Changes to a minibinder against a bacterial four-helix bundle protein

Target, a bacterial four-helix bundle protein: MSYEHKDLAQGRWGKLSFLEQMANIGNEVGRALNWRAKQNPVYSQQALERSFELIDLTLDSVKGFARLRELARLREVIADYFLGTNQFGSTERSLRKYFLSFTYAARRNH

Starting binder, 67 residues: VSEEEIERIRAIAEFIAEEFPELDEDGIFEGLLRMERATDDDTTEEEQEELLAAIFDALDEAARARQ

Predicted complex (target, then binder):
Amino acid sequence: MSYEHKDLAQGRWGKLSFLEQMANIGNEVGRALNWRAKQNPVYSQQALERSFELIDLTLDSVKGFARLRELARLREVIADYFLGTNQFGSTERSLRKYFLSFTYAARRNH
Amino acid sequence: VSEEEIERIRAIAEFIAEEFPELDEDGIFEGLLRMERATDDDTTEEEQEELLAAIFDALDEAARARQ
Repeated sequence: MSYEHKDLAQGRWGKLSFLEQMANIGNEVGRALNWRAKQNPVYSQQALERSFELIDLTLDSVKGFARLRELARLREVIADYFLGTNQFGSTERSLRKYFLSFTYAARRNH
Repeated sequence: VSEEEIERIRAIAEFIAEEFPELDEDGIFEGLLRMERATDDDTTEEEQEELLAAIFDALDEAARARQ
């Protein structure tokens, strides 16, 4: 993460709701999936690393043990899928489905 | 639907209910669980978005009826 992006992420990230933070994490995971499907491991890895940076920013700012536990588990699931042996049994579809619920809820606005 | 998936759906419902306290958390959970059971690998993101829209429309109507 660049210095400009890190400063922006810390300030603006804290102003986003938890649902919006999860939706932005999902965007980066989606990009990692897209590049992997196009057999571009360099761009896939870059998007994956951005998703971890965003998860870590959320972990630093969340309130409540339930949110912390879910984020930690999510980080482990994503790492297992992209970098491990996929012991959680994730698929591209299951990862996209998980994040779409957050993206939809964040965008529904009153 | 695995026990792990049910726990994840419950967590999602809780997080949404925290941001939208007018919505019934159990209703969100039941809607998302029904969506998970009704969808498969052939379900498109557009189809999933339509299901989500229907779920939240019903939840919004129920919340307005309680007001």

The binder's first helix lies against target F18, L19, Y98 and F102, and its third helix against target L100 and Y104. Its second helix and the following loop reach target K97 and R93. Target R67, R73 and R108 add positive charge around the site.

All structures and binding outcomes here are computed predictions, not measurements. Each mutant is built on the best design so far, called the parent, and compared with it.

The first mutant is E4K+E18A. Binder E4 only grazes target R73 and F88, while E18 forms a salt bridge with target R67. My read of the prediction is a large loss in affinity. No reliable pose emerges. Both changes remove negative charge near a target arginine, and K4 adds a positive one, so a poorer electrostatic match is a plausible cause.

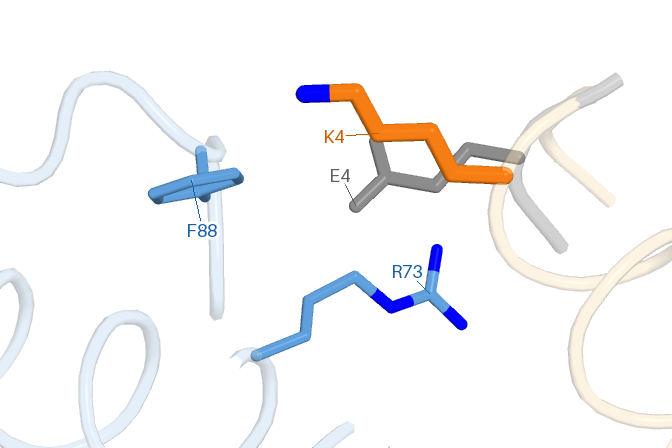
E4K overlaid on the parent's pose near target R73 and F88, with the old side chain gray, the new one orange and target residues blue. Each close-up shows one of several predicted models, with close polar atoms joined by dashes; some don't hold up in repeat predictions, and the text doesn't count them.

In D41Y+A53S, binder D41 is a loop residue that brushes target R93, and A53 rests against target Y104. The pair is predicted to be strongly unfavorable for binding. The model cannot place this mutant with confidence. Tyrosine trades a small acid for a bulky ring near basic residues, and serine puts a hydroxyl against an aromatic surface. Either could be responsible.

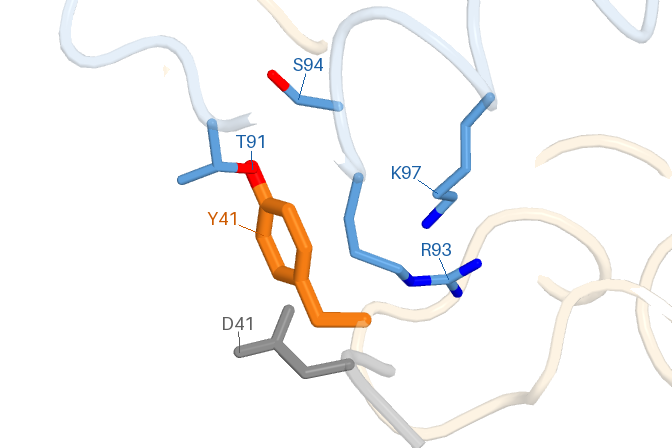
D41Y overlaid on the parent's pose, with target T91, R93, S94 and K97.

Next is E36N+Q48V. Binder E36 forms a salt bridge with target K97. Q48 hydrogen-bonds to the backbone of that lysine and lies against both it and target L100. For binding to the target, the pair is predicted to be beneficial, and it becomes the parent. N36 stays against K97 without the charge, V48 sits on L100, and binder R8 gains contact with target Y98. A compact nonpolar group may suit the L100 surface better than an amide does, though the gain cannot be assigned to one change.

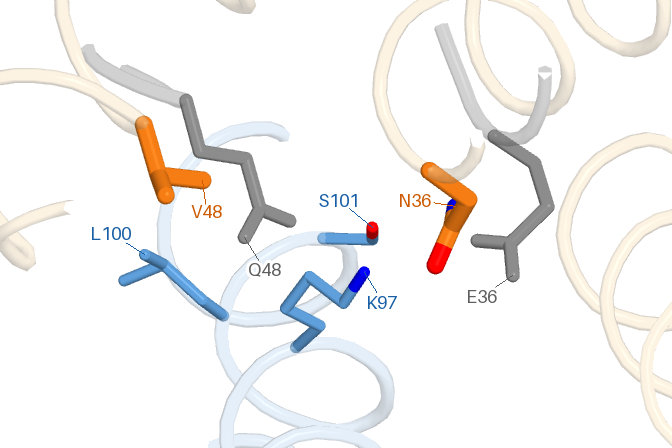
Q48V and E36N, with target K97, L100 and S101.

In T39I+I55L, binder T39 hydrogen-bonds to target K97, and I55 has no consistent contact with the target. In the model, the pair seems to diminish affinity sharply. I39 hardly reaches K97, L55 remains out of contact, and binder D41 loses its contact with target R93. Isoleucine is branched like threonine but lacks the hydroxyl, so the missing hydrogen bond is the likelier explanation.

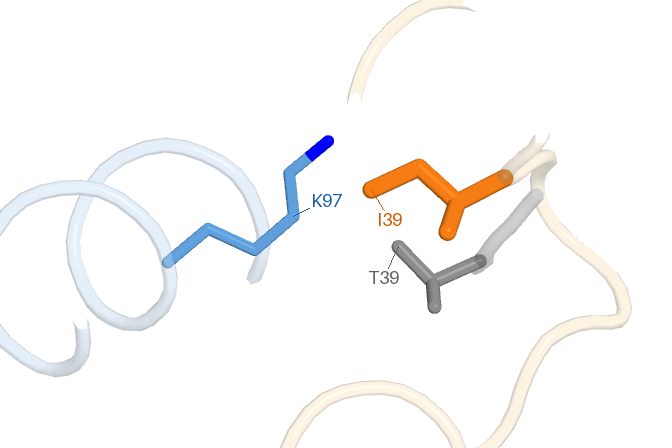
T39I, with target K97.

E19R+N36D alters binder E19, which lies against target L19, and N36, which lies against target K97. This mutant is predicted to stick to the target less well than the parent. R19 keeps the L19 contact, D36 forms a salt bridge with K97, and binder E4 gains one with target R73. These contacts do not explain the loss. Arginine may be unwelcome on so basic a surface, or the acid at 36 may cost more to desolvate than its salt bridge returns.

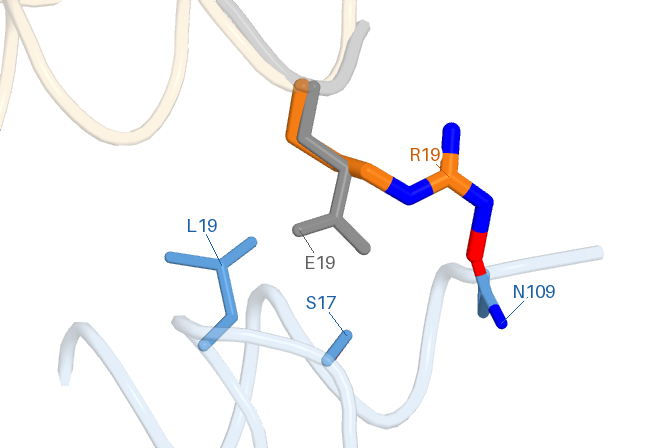
E19R, with target S17, L19 and N109.

In E5K+F56V, binder E5 makes no lasting target contact, while F56 lies across target Y104 and R108. Here I read the prediction as a large drop in affinity. There is no dependable pose to inspect. Valine is too short to cover what the phenyl ring covers and is less suited to a helix, which makes F56V the main suspect, although the charge reversal at 5 could contribute.

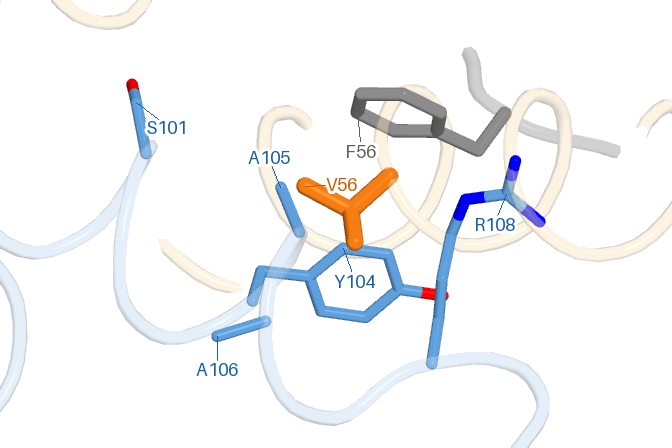
F56V overlaid on the parent's pose, with target S101, Y104, A105 and R108.

R8L+F20L replaces binder R8, which touches target R73 and Y98, and F20, which sits on target L19 from the loop after the first helix. The combination is computed to be highly unfavorable for binding. Neither leucine holds a contact, and the binder shifts. Binder I12 leaves target Y98, S101 and F102, while E25 moves in against target S17 and F18. The two original residues may help hold the first helix in place from opposite ends.

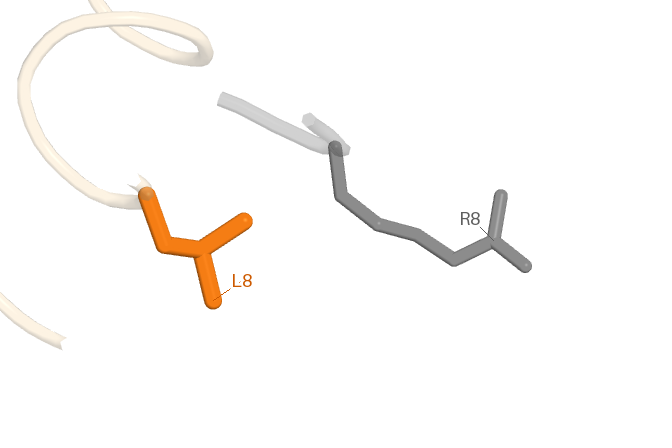
R8L, with the parent overlaid on the mutant's pose and no target residue close enough to draw.

E45V changes a residue early in the binder's third helix that forms a salt bridge with target R96 in the current parent. For binding, the change is predicted to be beneficial, and it is carried forward. V45 only skims R96 and L100. Elsewhere, binder L32 gains contact with target S101 and V48 with target K97, while D41 loses target R93. The benefit is probably indirect: an exposed salt bridge may be worth little, and a shorter side chain may let its neighbors settle closer.

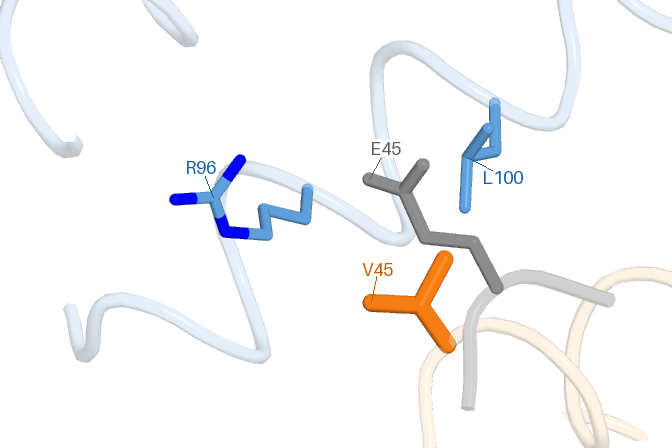
E45V, with target R96 and L100.

In F20L+T39N, binder F20 touches target L19 and R108, and T39 hydrogen-bonds to target K97. The pair seems to cut predicted affinity severely. Neither new residue keeps a stable contact, and the pose moves. Binder I12 again leaves its patch, E25 and D26 pair with target R67, and F29 meets target F18. Both mutants carrying F20L are displaced, which suggests that leucine cannot stand in for the ring, though each has a second change.

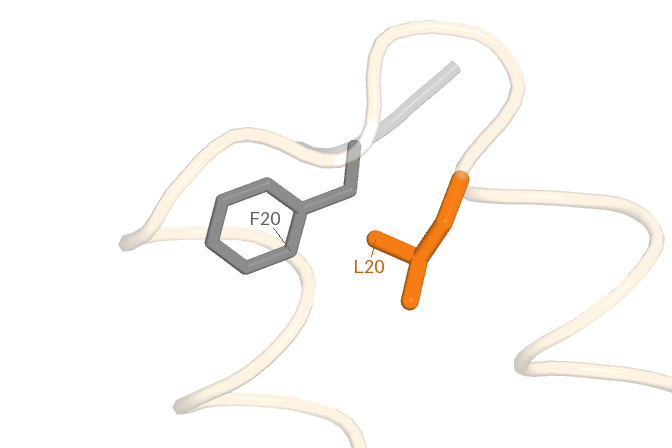
F20L, with the parent overlaid on the mutant's pose and no target residue within drawing range.

F20I+E22I changes two residues in one binder loop. F20 lies against target L19 and R108, and E22 forms a salt bridge with the same arginine. This mutant is expected to stick far less well than the parent. Its placement on the target is uncertain. Losing both the ring and the acid probably leaves the loop with little hold on R108, and hydrophobic bulk does not appear to compensate.

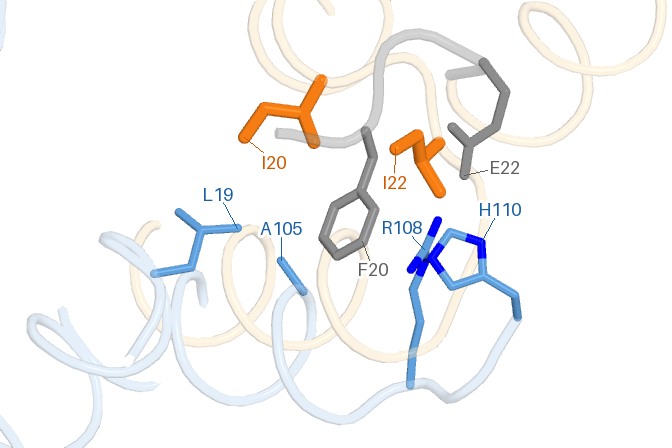
F20I and E22I overlaid on the parent's pose, with target L19, A105, R108 and H110.

In L32Q+F56W, binder L32 touches target S101, and F56 covers target Y104, A105 and R108. My reading is a large predicted loss in affinity. The model finds no convincing pose. Tryptophan may be too large for the space phenylalanine fills, and glutamine may disturb the nonpolar packing around position 32. Together with the F56V mutant, this hints at a narrow size preference at 56, but neither substitution is tested alone.

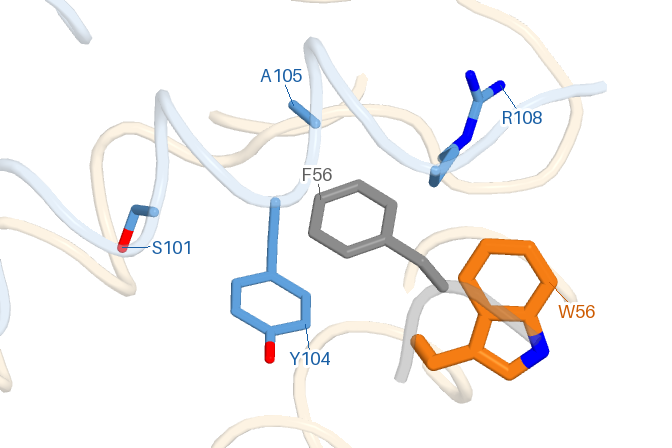
F56W overlaid on the parent's pose, with target S101, Y104, A105 and R108.

R8E+I12V alters neighboring turns of the first helix. Binder R8 lies on target Y98, and I12 on target Y98, S101 and F102. The pair is predicted to be very unfavorable for binding. E8 keeps Y98 and forms a salt bridge with target R73, and binder E19 gains a hydrogen bond to the backbone of target F18. V12 keeps both aromatic contacts but no longer reaches S101. Looser packing by the smaller valine may outweigh the new polar bonds, though the contacts hardly account for so large a loss.

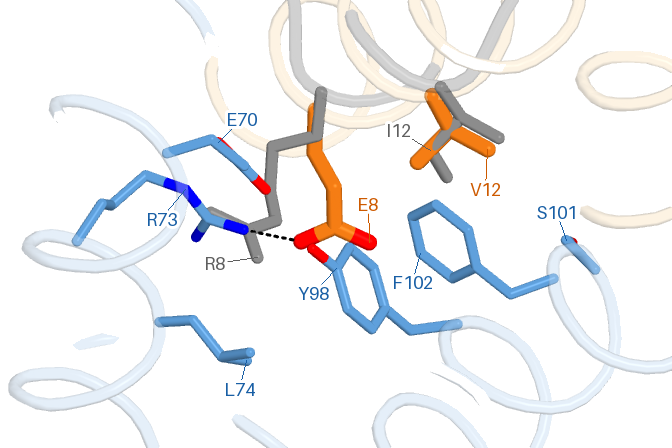
I12V and R8E, with target E70, R73, Y98, S101 and F102.

E49L changes a residue in the binder's third helix that lies along target L100 and Y104. For binding to the target, it is predicted to be strongly detrimental. L49 makes only glancing contact with either. Binder E22 also loses its salt bridge with target R108, L32 loses target S101, and V48 loses target K97. Leucine looks like a natural match for this surface, but glutamate may fit better by laying its methylenes against it while keeping its charged tip in water.

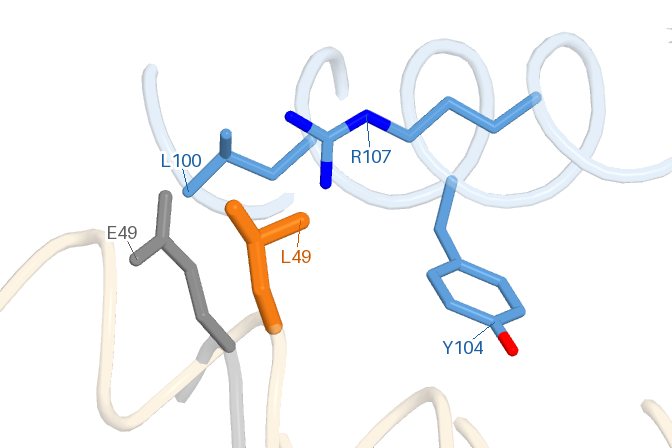
E49L, with target L100, Y104 and R107.

F15H+F20R replaces two binder phenylalanines. F15 nests among target F18, A66, R67, E70 and F102, and F20 touches target L19 and R108. The modelled effect is to diminish affinity greatly. Neither H15 nor R20 stays in contact, and the binder slides to a pose in which I12 leaves its patch and E25 hydrogen-bonds to the backbone of target F18 and L19. Two nonpolar anchors probably go at once, and an arginine at 20 may also be repelled by R108.

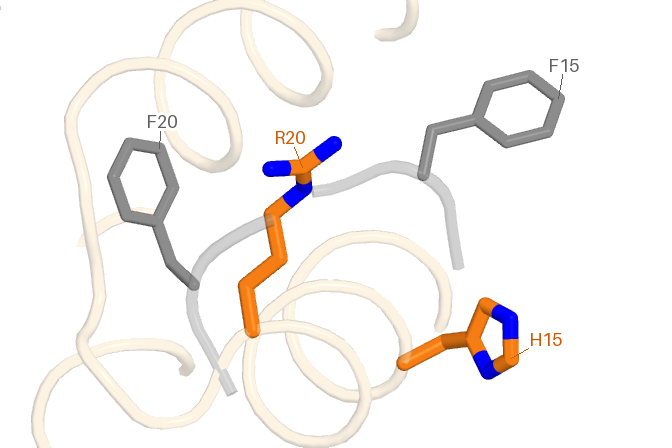
F15H and F20R, with the parent overlaid on the mutant's pose and no target residue near enough to show.

F20Y adds a hydroxyl to the binder ring that contacts target L19 and R108. The binder bearing it is predicted to stick less well than the parent. Y20 keeps both contacts, adds target A105 and H110, and hydrogen-bonds to the A105 backbone. Binder D41 regains target R93. However, binder E22 loses its salt bridge with R108, F56 loses A105, and L32 loses target S101. The ring seems to preserve the pose, while accommodating the hydroxyl may cost its neighbors more than the new bond provides.

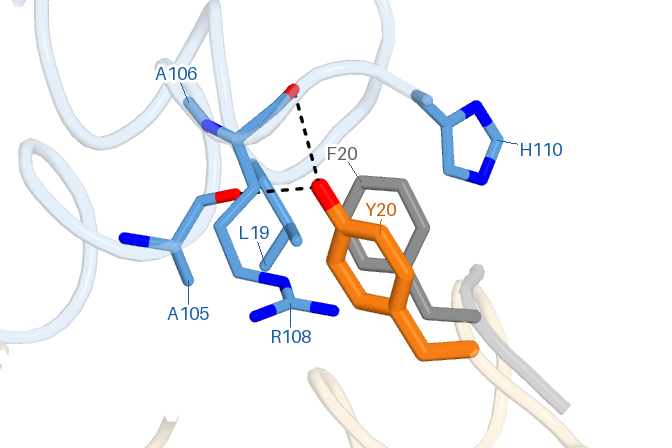
F20Y, with target L19, A105, R108 and H110.

In M35F+I55L, binder M35 rests against target K97, and I55 has no regular target contact. I read this prediction as a gain in affinity, and the mutant becomes the parent. F35 stays on K97 and binder T39 gains a backbone hydrogen bond to that lysine, although I12 and L32 lose target S101. L55 still does not engage the target. A rigid ring may support the lysine's aliphatic stem better than methionine does, and leucine may help within the binder. Since I55L also appears in the much weaker prediction with T39I, it is no guarantee of improvement, and its share here is unknown.

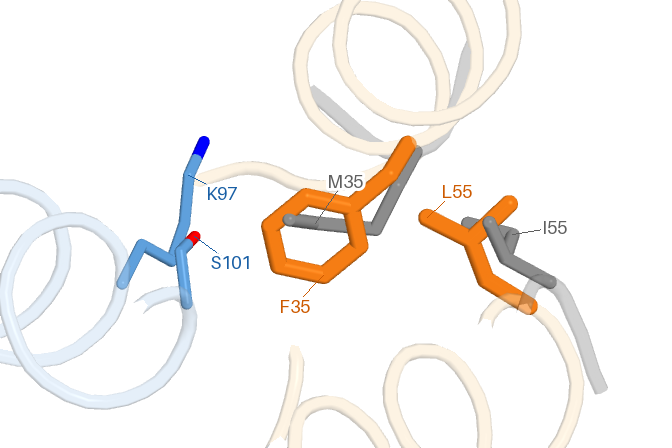
M35F and I55L, with target K97 and S101.

In R8V+T43R, binder R8 lies on target Y98, close to the like charge of target R73, and T43 makes a backbone hydrogen bond with target R93. The pair is predicted to be unfavorable for binding. V8 touches both R73 and Y98, but R43 has only slight contact with R93. Binder D41 loses its hydrogen bond and packing with target T91, and V48 loses target K97, while D40 gains a salt bridge with K97. Disturbance of this loop may outweigh any relief of repulsion at position 8.

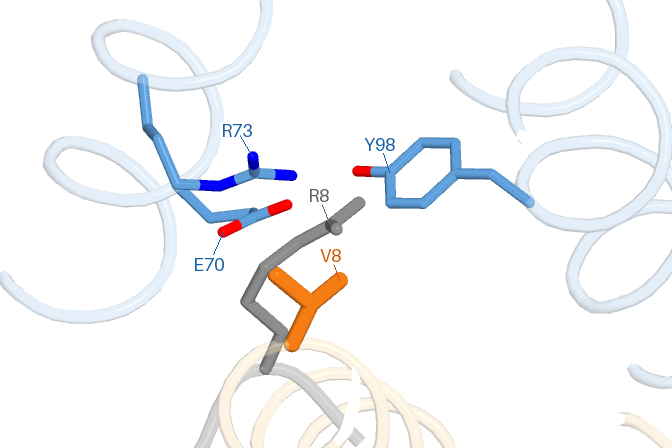
R8V, with target E70, R73 and Y98.

T43R+E49R replaces binder T43, with its backbone bond to target R93, and E49, which lies along target L100 and Y104. For binding, the pair is computed to be severely detrimental. R43 again scarcely meets R93, and binder D41 again loses target T91. R49 keeps Y104 but not L100. The repeated loop changes point to T43R, while two added arginines facing a basic surface may deepen the loss.

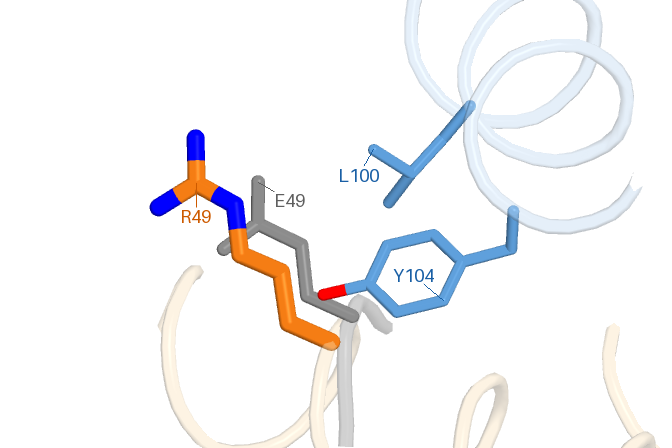
E49R, with target L100 and Y104.

The best design overall carries M35F, E36N, E45V, Q48V and I55L. It has a confidently modelled interface and is predicted to bind far better than the starting binder.

Final binder: VSEEEIERIRAIAEFIAEEFPELDEDGIFEGLLRFNRATDDDTTVEEVEELLAALFDALDEAARARQ

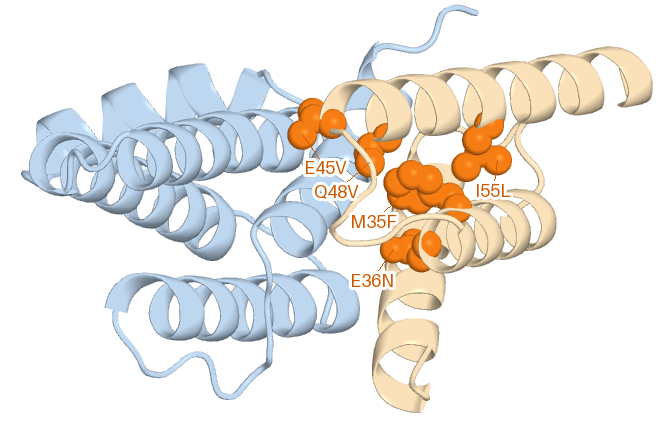
The final complex, with the target pale blue, the binder pale orange and the side chains that differ from the start as orange spheres.

The predictions favor a binder that covers this target's nonpolar patches with closely fitted side chains. Binder I12 sits on target Y98 and F102, F15 between target F18 and F102, and F20 on target L19 and R108. Binder L52, A53 and F56 cover target Y104. Phenylalanine at 20 outperforms even tyrosine. The preferences at 12, 15, 53 and 56 are less certain because they come from paired changes, and L52 is never varied.

Around target R96, K97 and L100, the favored side chains are mostly uncharged: valine at binder positions 45 and 48, phenylalanine at 35, asparagine at 36, and a hydrogen-bonding threonine at 39. Of the retained changes, only E45V is shown to help on its own. Binder D41 and T43 hold the adjoining loop against target T91 and R93. Acids remain at binder 18, facing target R67, and at 22 and 60, facing target R108, while glutamate at 49 is strongly preferred to leucine.

The predictions argue against resizing the aromatic anchors, removing the hydroxyl at 39, or adding positive charge, since every mutant that introduces a lysine or arginine fares worse. They also give little reason to pursue salt bridges for their own sake: several mutants gain one and lose predicted affinity, while two of the improvements give one up.